Designing a minibinder against Heliorestis bacteriohemerythrin

The target is a bacteriohemerythrin from Heliorestis, a member of a family of non-heme iron proteins that bind oxygen.

Target sequence: MKEAHLDMLWWTDELASGLDFIDSQHKELFTRVNEVFSAVDINDPAKIGSTFEYLITYVIEHFGDEESYMILYMYDKFPEHRESHNYFVLKVSDLYRRFMTEDISEEVRKELVTELQLLLVEWLVNHIHNYDKKLALAIREKNSD

The binder is a three-helix minibinder of 63 residues, starting from: MNLRAFGAMISEAYDESDPEEFDELLEELYDIVEKHIKNGGSEDELIDDLYEQLKEFMKELEQ

Co-folded model of the target and the binder:
């Protein structure tokens, strides 16, 4: 088993979609992820609760904005993109609930930290590369007439 | 109606319907968008029309 640890999520220019509203929202999303990581690292239950709540609320709103733009631009990959959004919301919500369980063992906590890293760093970056940039490209192409 | 509220209702429609029902909704919404592009209506009018279609869809699901 890999030792559990949380590395901060840093913005890189390779993540840029070319649409300011998307890029601004992704940068804010990274900030909220890092606040969750900081709260988990200090193991402060009140801070874990508040940072997870802010992250979940923000991501639902961000995904909703993207889905609205998919409709406005008649995006042909709506179902696939929405399924990816649904997966993330379910997974982050499940992790939140499990982190807030009283009396979790140190072993369970290490498993939760590993799952959190995989979801909020690896999965999220792959989602941006594989889904959000394609949506942004479709929008930019329609707007560049 | 604003885009954030519209997105929340789309998410609810997705969760409350089966895939065939949702695909039919998408076709109806995309038809509305296409007609507005042709007619040159405002974005606010488009969002209102999409919202009304979505409200009707949700009403039918509750039956």
């Amino acid at each position: 088993m890999k030792e559990a640890h949380l590395d901060m999520l840093w913005w890189t220019d390779e993540l840029a979609s070319g649409l300011d509203f998307i890029d601004s929202q992704h940068k804010e999303l990274f900030t909220r992820v890092n606040e969750v990581f900081s709260a988990v690292d200090i193991n402060d239950p009140a801070k874990i609760g508040s940072t997870f709540e802010y992250l979940i609320t923000y991501v639902i709103e961000h995904f909703g904005d993207e889905e609205s733009y998919m409709i406005l631009y008649m995006y042909d990959k709506f179902p696939e993109h929405r399924e990816s959004h649904n997966y993330f919301v379910l997974k982050v919500s499940d992790l939140y609930r499990r982190f807030m369980t009283e009396d979790i063992s140190e072993e369970v906590r290490k498993e939760l930290v590993t799952e959190l890293q995989l979801l909020l760093v690896e999965w999220l970056v792959n989602h941006i590369h594989n889904y959000d940039k394609k949506l942004a490209l479709a929008i930019r192409e329609k707007n560049s007439d | 109606m604003n885009l954030r509220a519209f997105g929340a209702m789309i998410s609810e429609a997705y969760d409350e319907s089966d895939p065939e029902e949702f695909d039919e909704l998408l076709e109806e919404l995309y038809d509305i968008v296409e007609k507005h592009i042709k007619n040159g209506g405002s974005e606010d009018e488009l969002i209102d029309d999409l919202y009304e279609q979505l409200k009707e869809f949700m009403k039918e699901l509750e039956q």

The site is mostly helical and runs from about I60 to N86 of the target. It includes acidic E61, D65 and E67, small S68, a largely hydrophobic stretch from Y69 to P79, and basic R82. All structures and binding outcomes here are computed, and none is measured. Each design is built on the running best and compared with it. Replacements are always in the binder, and any residue mentioned with a number of 60 or above is the target's.

Design 1 makes L3→I and E43→M. L3, on helix 1, lies against the target's S68, Y69 and L72 and hydrogen-bonds to S68 through its backbone, while E43, on helix 3, grazes L72. For binding, the pair is predicted to be detrimental and is dropped. Both new residues keep the old contacts, so the contacts don't explain the loss.

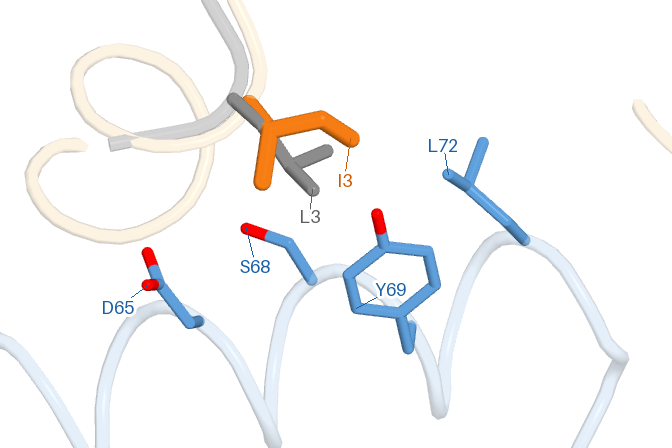
L3→I beside the target's D65, S68, Y69 and L72, with the old side chain gray, the new one orange and target residues blue. The close-ups each come from a single predicted structure, whose polar contacts are dashed; the text follows the consensus of the predictions, so the two can differ.

Design 2 tries F6→Y and L26→K. F6 rests on the target's S68 and I71, and L26, on helix 2, on F78. The prediction: a much worse binder, with no reliable placement on the target. Both replacements bring polar groups to greasy contacts, where shedding water is probably costly, though either could be responsible.

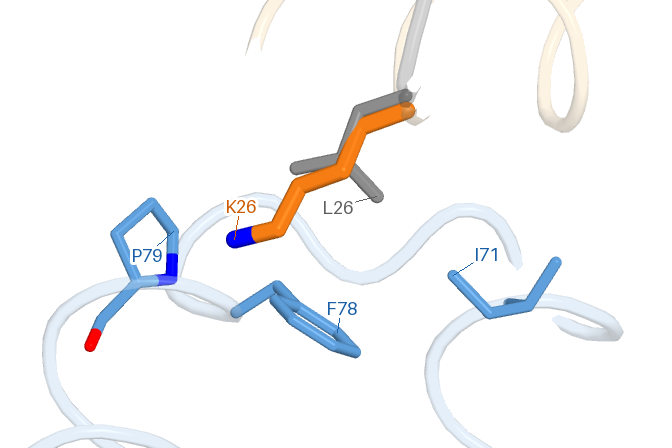
L26→K laid onto the earlier pose, near the target's I71, F78 and P79.

Design 3 combines Y14→W with E43→M. Y14, on helix 1, touches only the target's R82, and E43 is at the fringe of L72. This variant is predicted to bind more tightly and becomes the running best. W14 spreads across F78, P79, R82 and E83, and M43 settles against L72. The broad indole ring is the likelier contributor, since M43 also appeared in an unsuccessful pair.

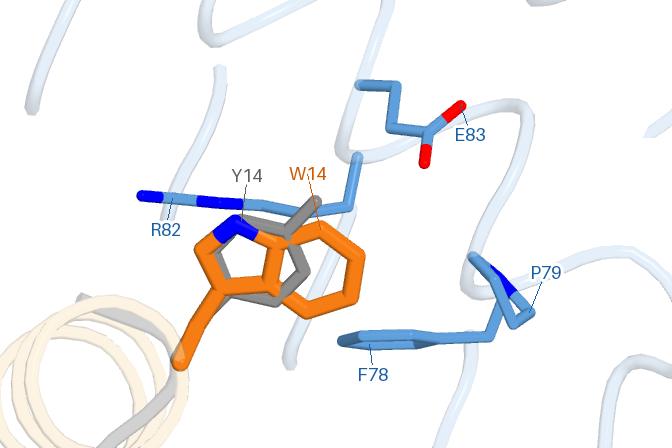
Y14→W with the target's F78, P79, R82 and E83.

Design 4 makes F6→L and K35→E. F6 meets the target's S68 and I71, whereas K35, on helix 2, has no lasting contact. With these replacements the modelled interaction is reinforced, and both carry forward. L6 touches just S68, and E35 stays out of the interface. Binder R4 gains contact with D65 as L3 loses L72, so the smaller leucine may let helix 1 sit differently, though an effect of the charge reversal can't be excluded.

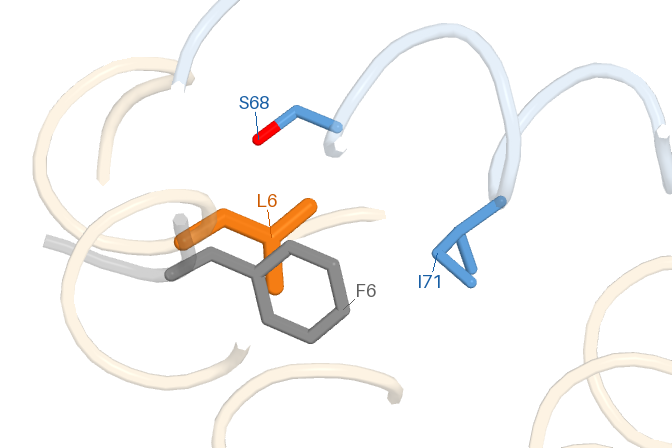
F6→L with the target's S68 and I71.

Design 5 pairs L3→I with Y30→F. L3 sits on the target's S68 and Y69. Y30, on helix 2, lies against I71, M74 and Y75 and hydrogen-bonds to the Y75 backbone. The variant loses a great deal of predicted affinity. The binder shifts: I3 adds D65 but loses the backbone hydrogen bond, F30 has no stable partner, and W14 leaves F78. Phenylalanine lacks only tyrosine's hydroxyl, which suggests that this group helps fix the pose.

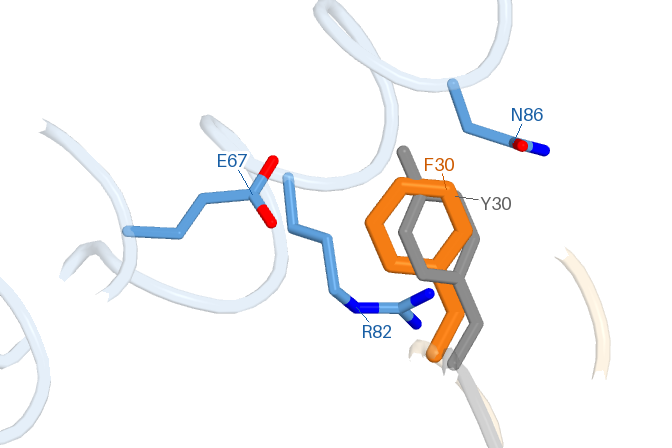
Y30→F with the old binder laid onto the new pose, near the target's E67, R82 and N86.

Design 6 tests W14→H and Y30→N. W14 covers the patch around the target's P79, and Y30 holds the one around M74. Per the model, the pair probably lowers affinity sharply, and no trustworthy complex emerges. Two large aromatics become smaller, more polar residues, which presumably can't cover the same surface.

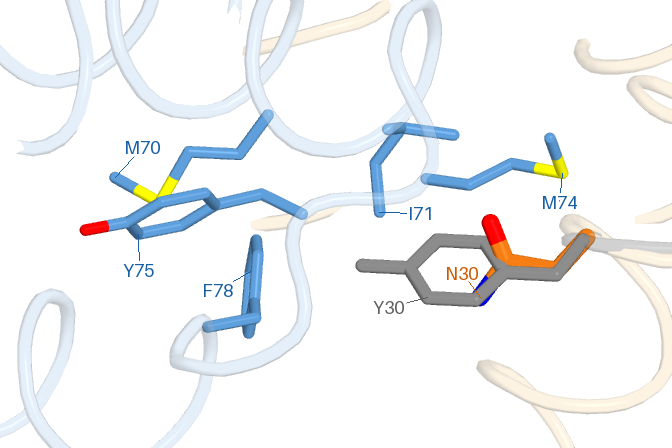
Y30→N laid onto the earlier pose, with the target's I71, M74, Y75 and F78.

Design 7 makes I10→M and E34→V. I10, on helix 1, contacts the target's I71 and F78, and E34, on helix 2, brushes M74. For binding, the pair is predicted to be highly detrimental, leaving the pose uncertain. Flexible methionine may fit less snugly than isoleucine, and valine is a poorer helix former than glutamate, but the effects can't be separated.

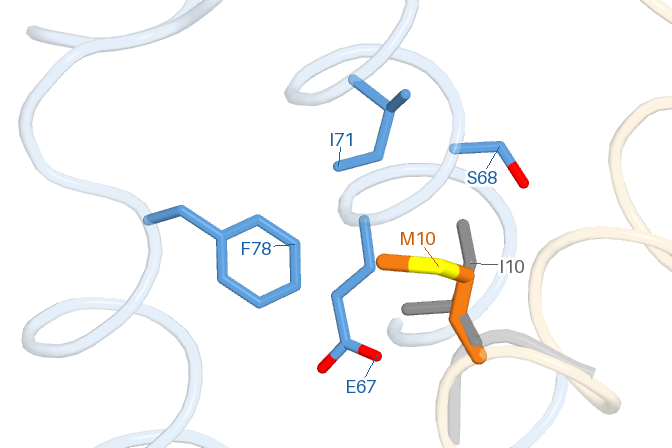
I10→M laid onto the earlier pose, with the target's E67, S68, I71 and F78.

Design 8 tries L3→A and S11→T. L3 leans on the target's S68 and Y69, and S11, on helix 1, hydrogen-bonds to R82. The computed result: a far worse binder, without a dependable pose. Alanine gives up most of leucine's packing surface, and threonine adds a branch close to the helix backbone. Either might unsettle helix 1.

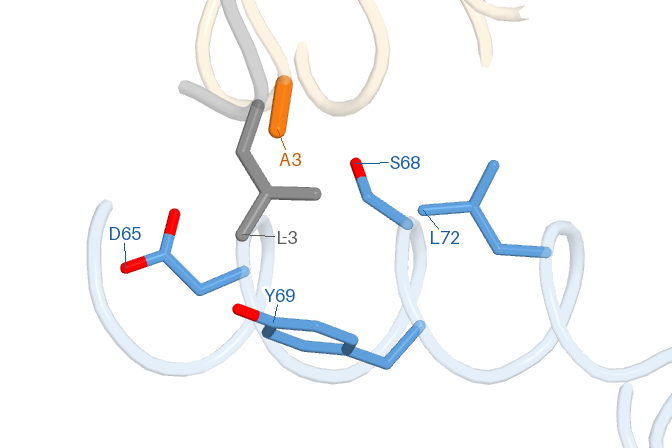
L3→A with the target's D65, S68, Y69 and L72.

Design 9 combines L3→F and V33→A. L3 touches the target's S68 and Y69, while V33, on helix 2, touches L72 and M74. This variant is expected to bind less tightly than the running best. F3 adds D65 and L72 but lacks the backbone hydrogen bond, A33 keeps only M74, and binder R4 no longer lies against E61. The ring's extra reach apparently fails to make up for those losses.

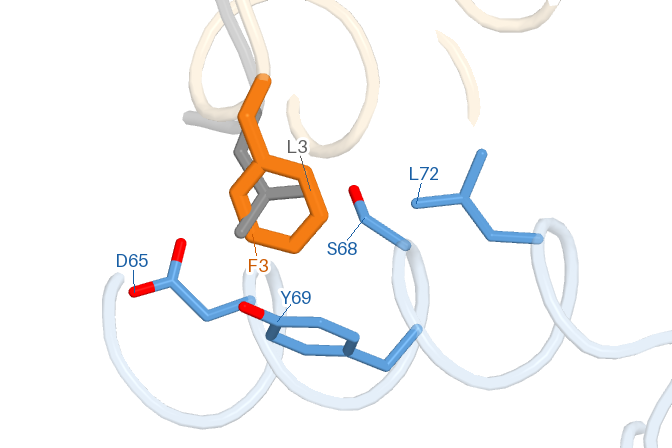
L3→F with the target's D65, S68, Y69 and L72.

Design 10 makes L3→M and Y30→W, replacing the leucine on the target's S68 and Y69 and the tyrosine bonded to the Y75 backbone. With these, the predicted interaction is badly undermined. M3 keeps leucine's contacts and adds L72, and binder E34 gains M74. W30 still meets M74 and Y75 but loses I71 and the hydrogen bond. Every design that replaces Y30 has fared poorly, which points to the tyrosine, although it never changes alone.

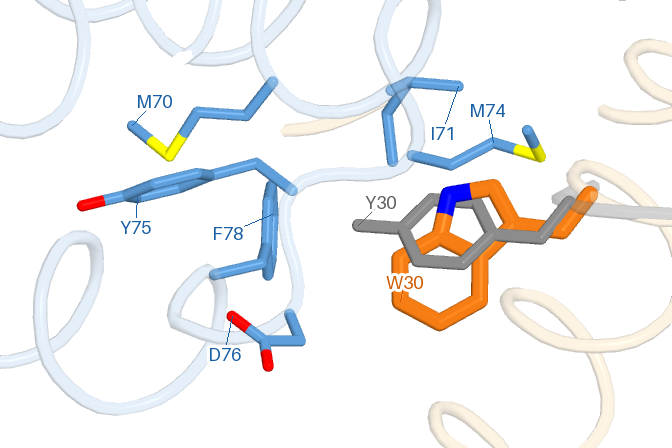
Y30→W with the target's I71, M74, Y75 and F78.

Design 11 pairs L3→I with L50→V. L3 is still on the target's S68 and Y69, and L50, on helix 3, contacts I71. The variant gains predicted affinity and takes over as the running best. I3 adds D65 and keeps the backbone hydrogen bond, while V50 only skims I71 and L72. Binder L6 gains L72 and I10 gains E67 and S68, though Y30 eases off Y75 and M43 off L72. Shortening residue 50 may let helix 1 settle closer. I3 appeared in two earlier setbacks, so any benefit from it seems to depend on its surroundings.

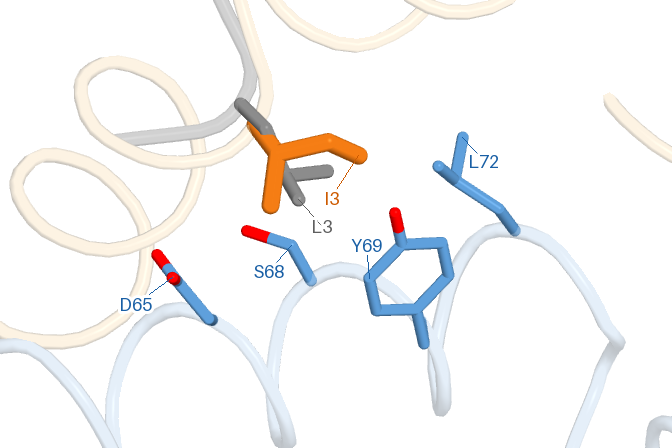
L3→I with the target's D65, S68, Y69 and L72.

Design 12 tries two reversions, I3→L and W14→Y. I3 contacts the target's D65, S68 and Y69, and W14 spans F78, P79, R82 and E83. Per the model, the pair probably lowers affinity a great deal. L3 keeps all of isoleucine's contacts, but Y14 loses P79 and E83. That again suggests the larger ring matters.

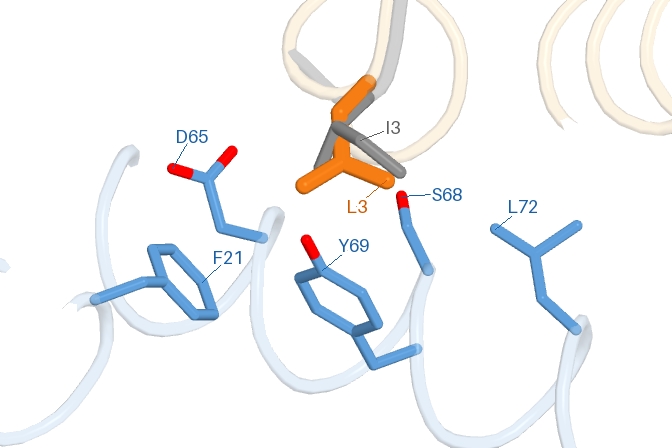
I3→L with the target's D65, S68, Y69 and L72.

Design 13 makes E12→V on helix 1 and D18→T in a loop. Neither old residue has a steady partner on the target. For binding, the pair is predicted to be neutral, and the running best stands. The new residues also stay clear of the target, which probably explains the tolerance.

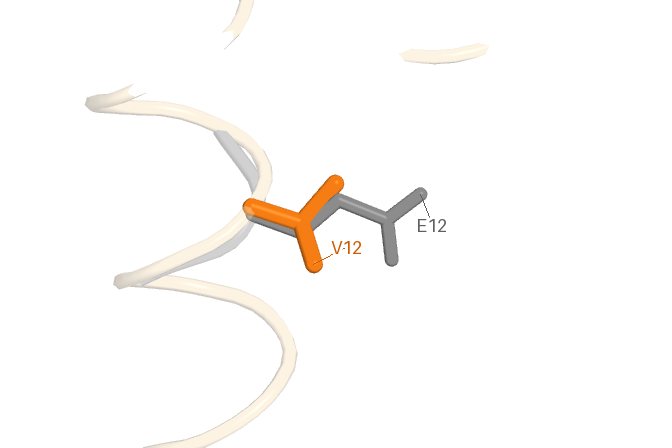
E12→V, with no target residue close enough to be drawn.

Design 14 combines E12→V, away from the interface, with L46→T on helix 3, where the leucine meets the target's L72. The prediction: essentially no change in binding, so neither is kept. T46 only grazes L72, but binder M43 regains it and Y30 returns to Y75, perhaps compensating.

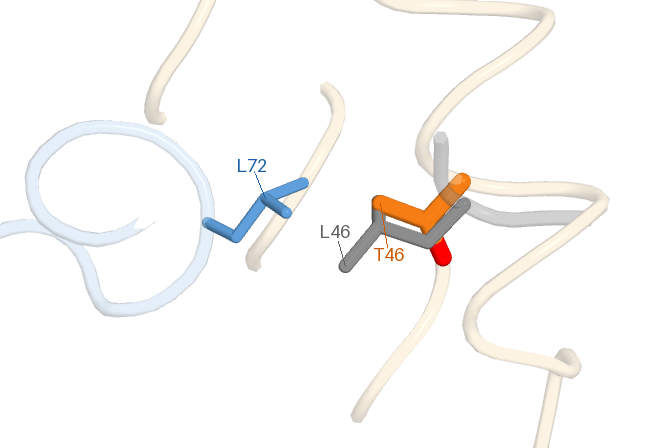
L46→T with the target's L72.

Design 15 tests L6→S and L46→V. L6 lies against the target's S68 and L72, and L46 against L72. This variant is predicted to bind far less tightly than the running best. V46 retains L72, but S6 has only a glancing contact with S68. Although binder M43 and V50 gain contacts, I10 loses I71 and W14 loses P79. Since position 46 tolerates threonine, the likelier cause is that serine is too small and polar for position 6.

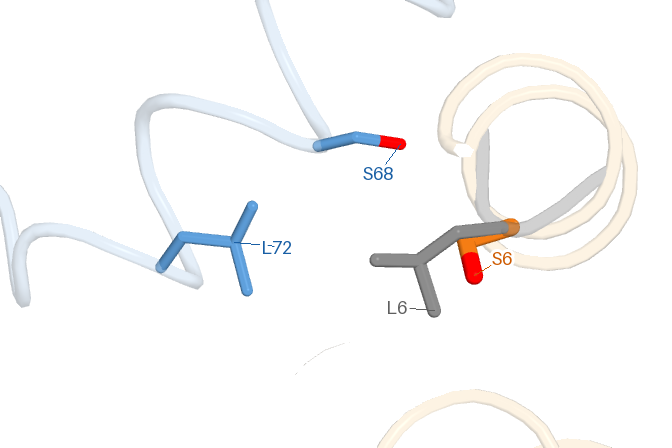
L6→S with the target's S68 and L72.

Design 16 makes E27→A on helix 2 and K55→E on helix 3, neither in steady contact with the target. The modelled interaction is about undisturbed, and the pair is not adopted. Binder Y30 regains Y75, but both new residues remain outside the interface, where charge seems to matter little.

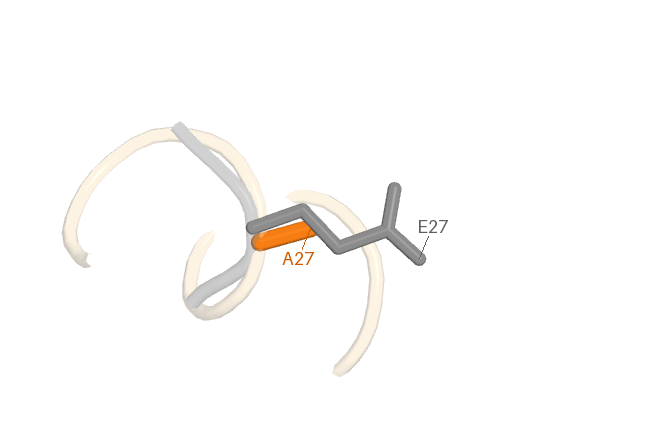
E27→A, with no target residue near enough to be drawn.

Design 17 tries I3→L and L6→F. I3 touches the target's D65, S68 and Y69, and L6 touches S68 and L72. The variant loses much of its predicted affinity. L3 drops D65, F6 trades L72 for I71, and binder I10 loses E67 and S68. The ring may prop helix 1 away from the target, consistent with design 4. However, I3→L is also shared with design 12 and could contribute to both losses.

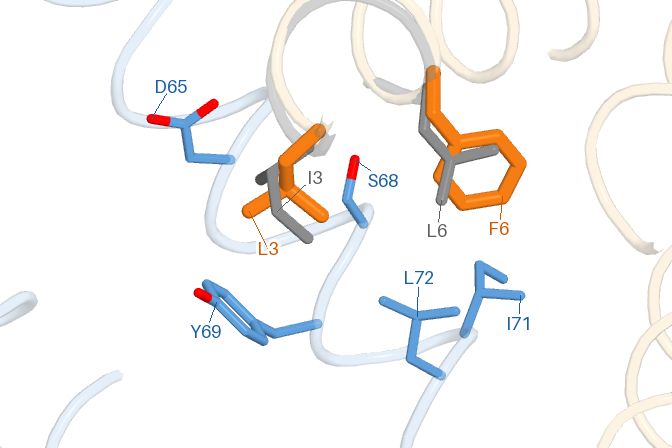
I3→L and L6→F with the target's D65, S68, Y69, I71 and L72.

Design 18 pairs S11→Q with L46→T. S11 hydrogen-bonds to the target's R82, and L46 rests on L72. Per the model, the pair probably boosts affinity, making it the running best. Q11 gives up R82 and instead hydrogen-bonds to E67 and the I60 backbone. T46 again just skims L72, with M43 and Y30 regaining their contacts. L46→T was part of a neutral pair earlier, so glutamine's longer polar reach is the likely source of the gain.

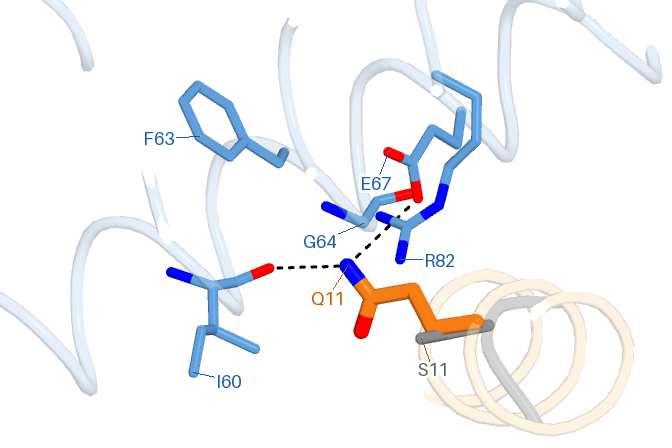
S11→Q with the target's I60, G64, E67 and R82.

Design 19 makes I3→R and G7→L. I3 lies on the target's D65, S68 and Y69, and both old residues hydrogen-bond to S68 through the backbone. For binding, the pair is predicted to be strongly detrimental. The binder moves, putting R3 on L72 and Y73 and L7 on Y69 and L72. Binder D23 finds a salt bridge with R82, but R4 loses its salt bridge to E61 and its packing against E61 and D65. Glycine probably allows a close approach to S68 that leucine blocks, though arginine may share the blame.

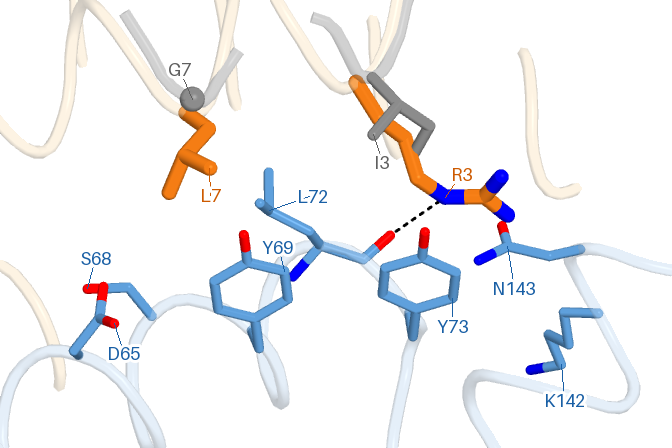
I3→R and G7→L with the old binder laid onto the new pose, near the target's D65, S68, Y69, L72 and Y73.

The best overall is design 18, which has a confidently modelled interface and is predicted to bind far better than the start. It carries L3→I, F6→L, S11→Q, Y14→W, K35→E, E43→M, L46→T and L50→V.

Final sequence: MNIRALGAMIQEAWDESDPEEFDELLEELYDIVEEHIKNGGSMDETIDDVYEQLKEFMKELEQ

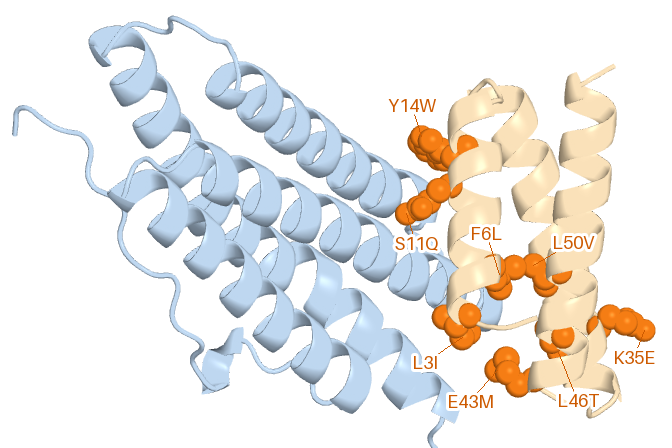
The final complex, with the target pale blue, the binder pale orange and side chains that differ from the start as orange spheres.

For this target, the predictions favor a binder helix lying close against S68, with compact aliphatic residues at 3 and 6 (isoleucine and leucine in the best setting), glycine at 7 and isoleucine at 10. Polar groups flank that patch: binder R4 pairs with the target's E61 and D65, Q11 reaches E67 and the I60 backbone, and D15 pairs with R82. Position 14 favors tryptophan, broad enough to span F78, P79, R82 and E83, and position 30 favors tyrosine, which both packs and bonds to the Y75 backbone. Binder F22, L26, L29, V33 and M43 supply hydrophobic cover for the target's I71, L72, M74 and F78, while 46 and 50 can be smaller.

With the caveat that replacements came in pairs, the predictions argue against bulk at 7, rings or serine at 6, a smaller ring at 14, charge at 3 or 26, and any substitute for Y30. The changes tried away from the interface, at 12, 18, 27 and 55, make little predicted difference.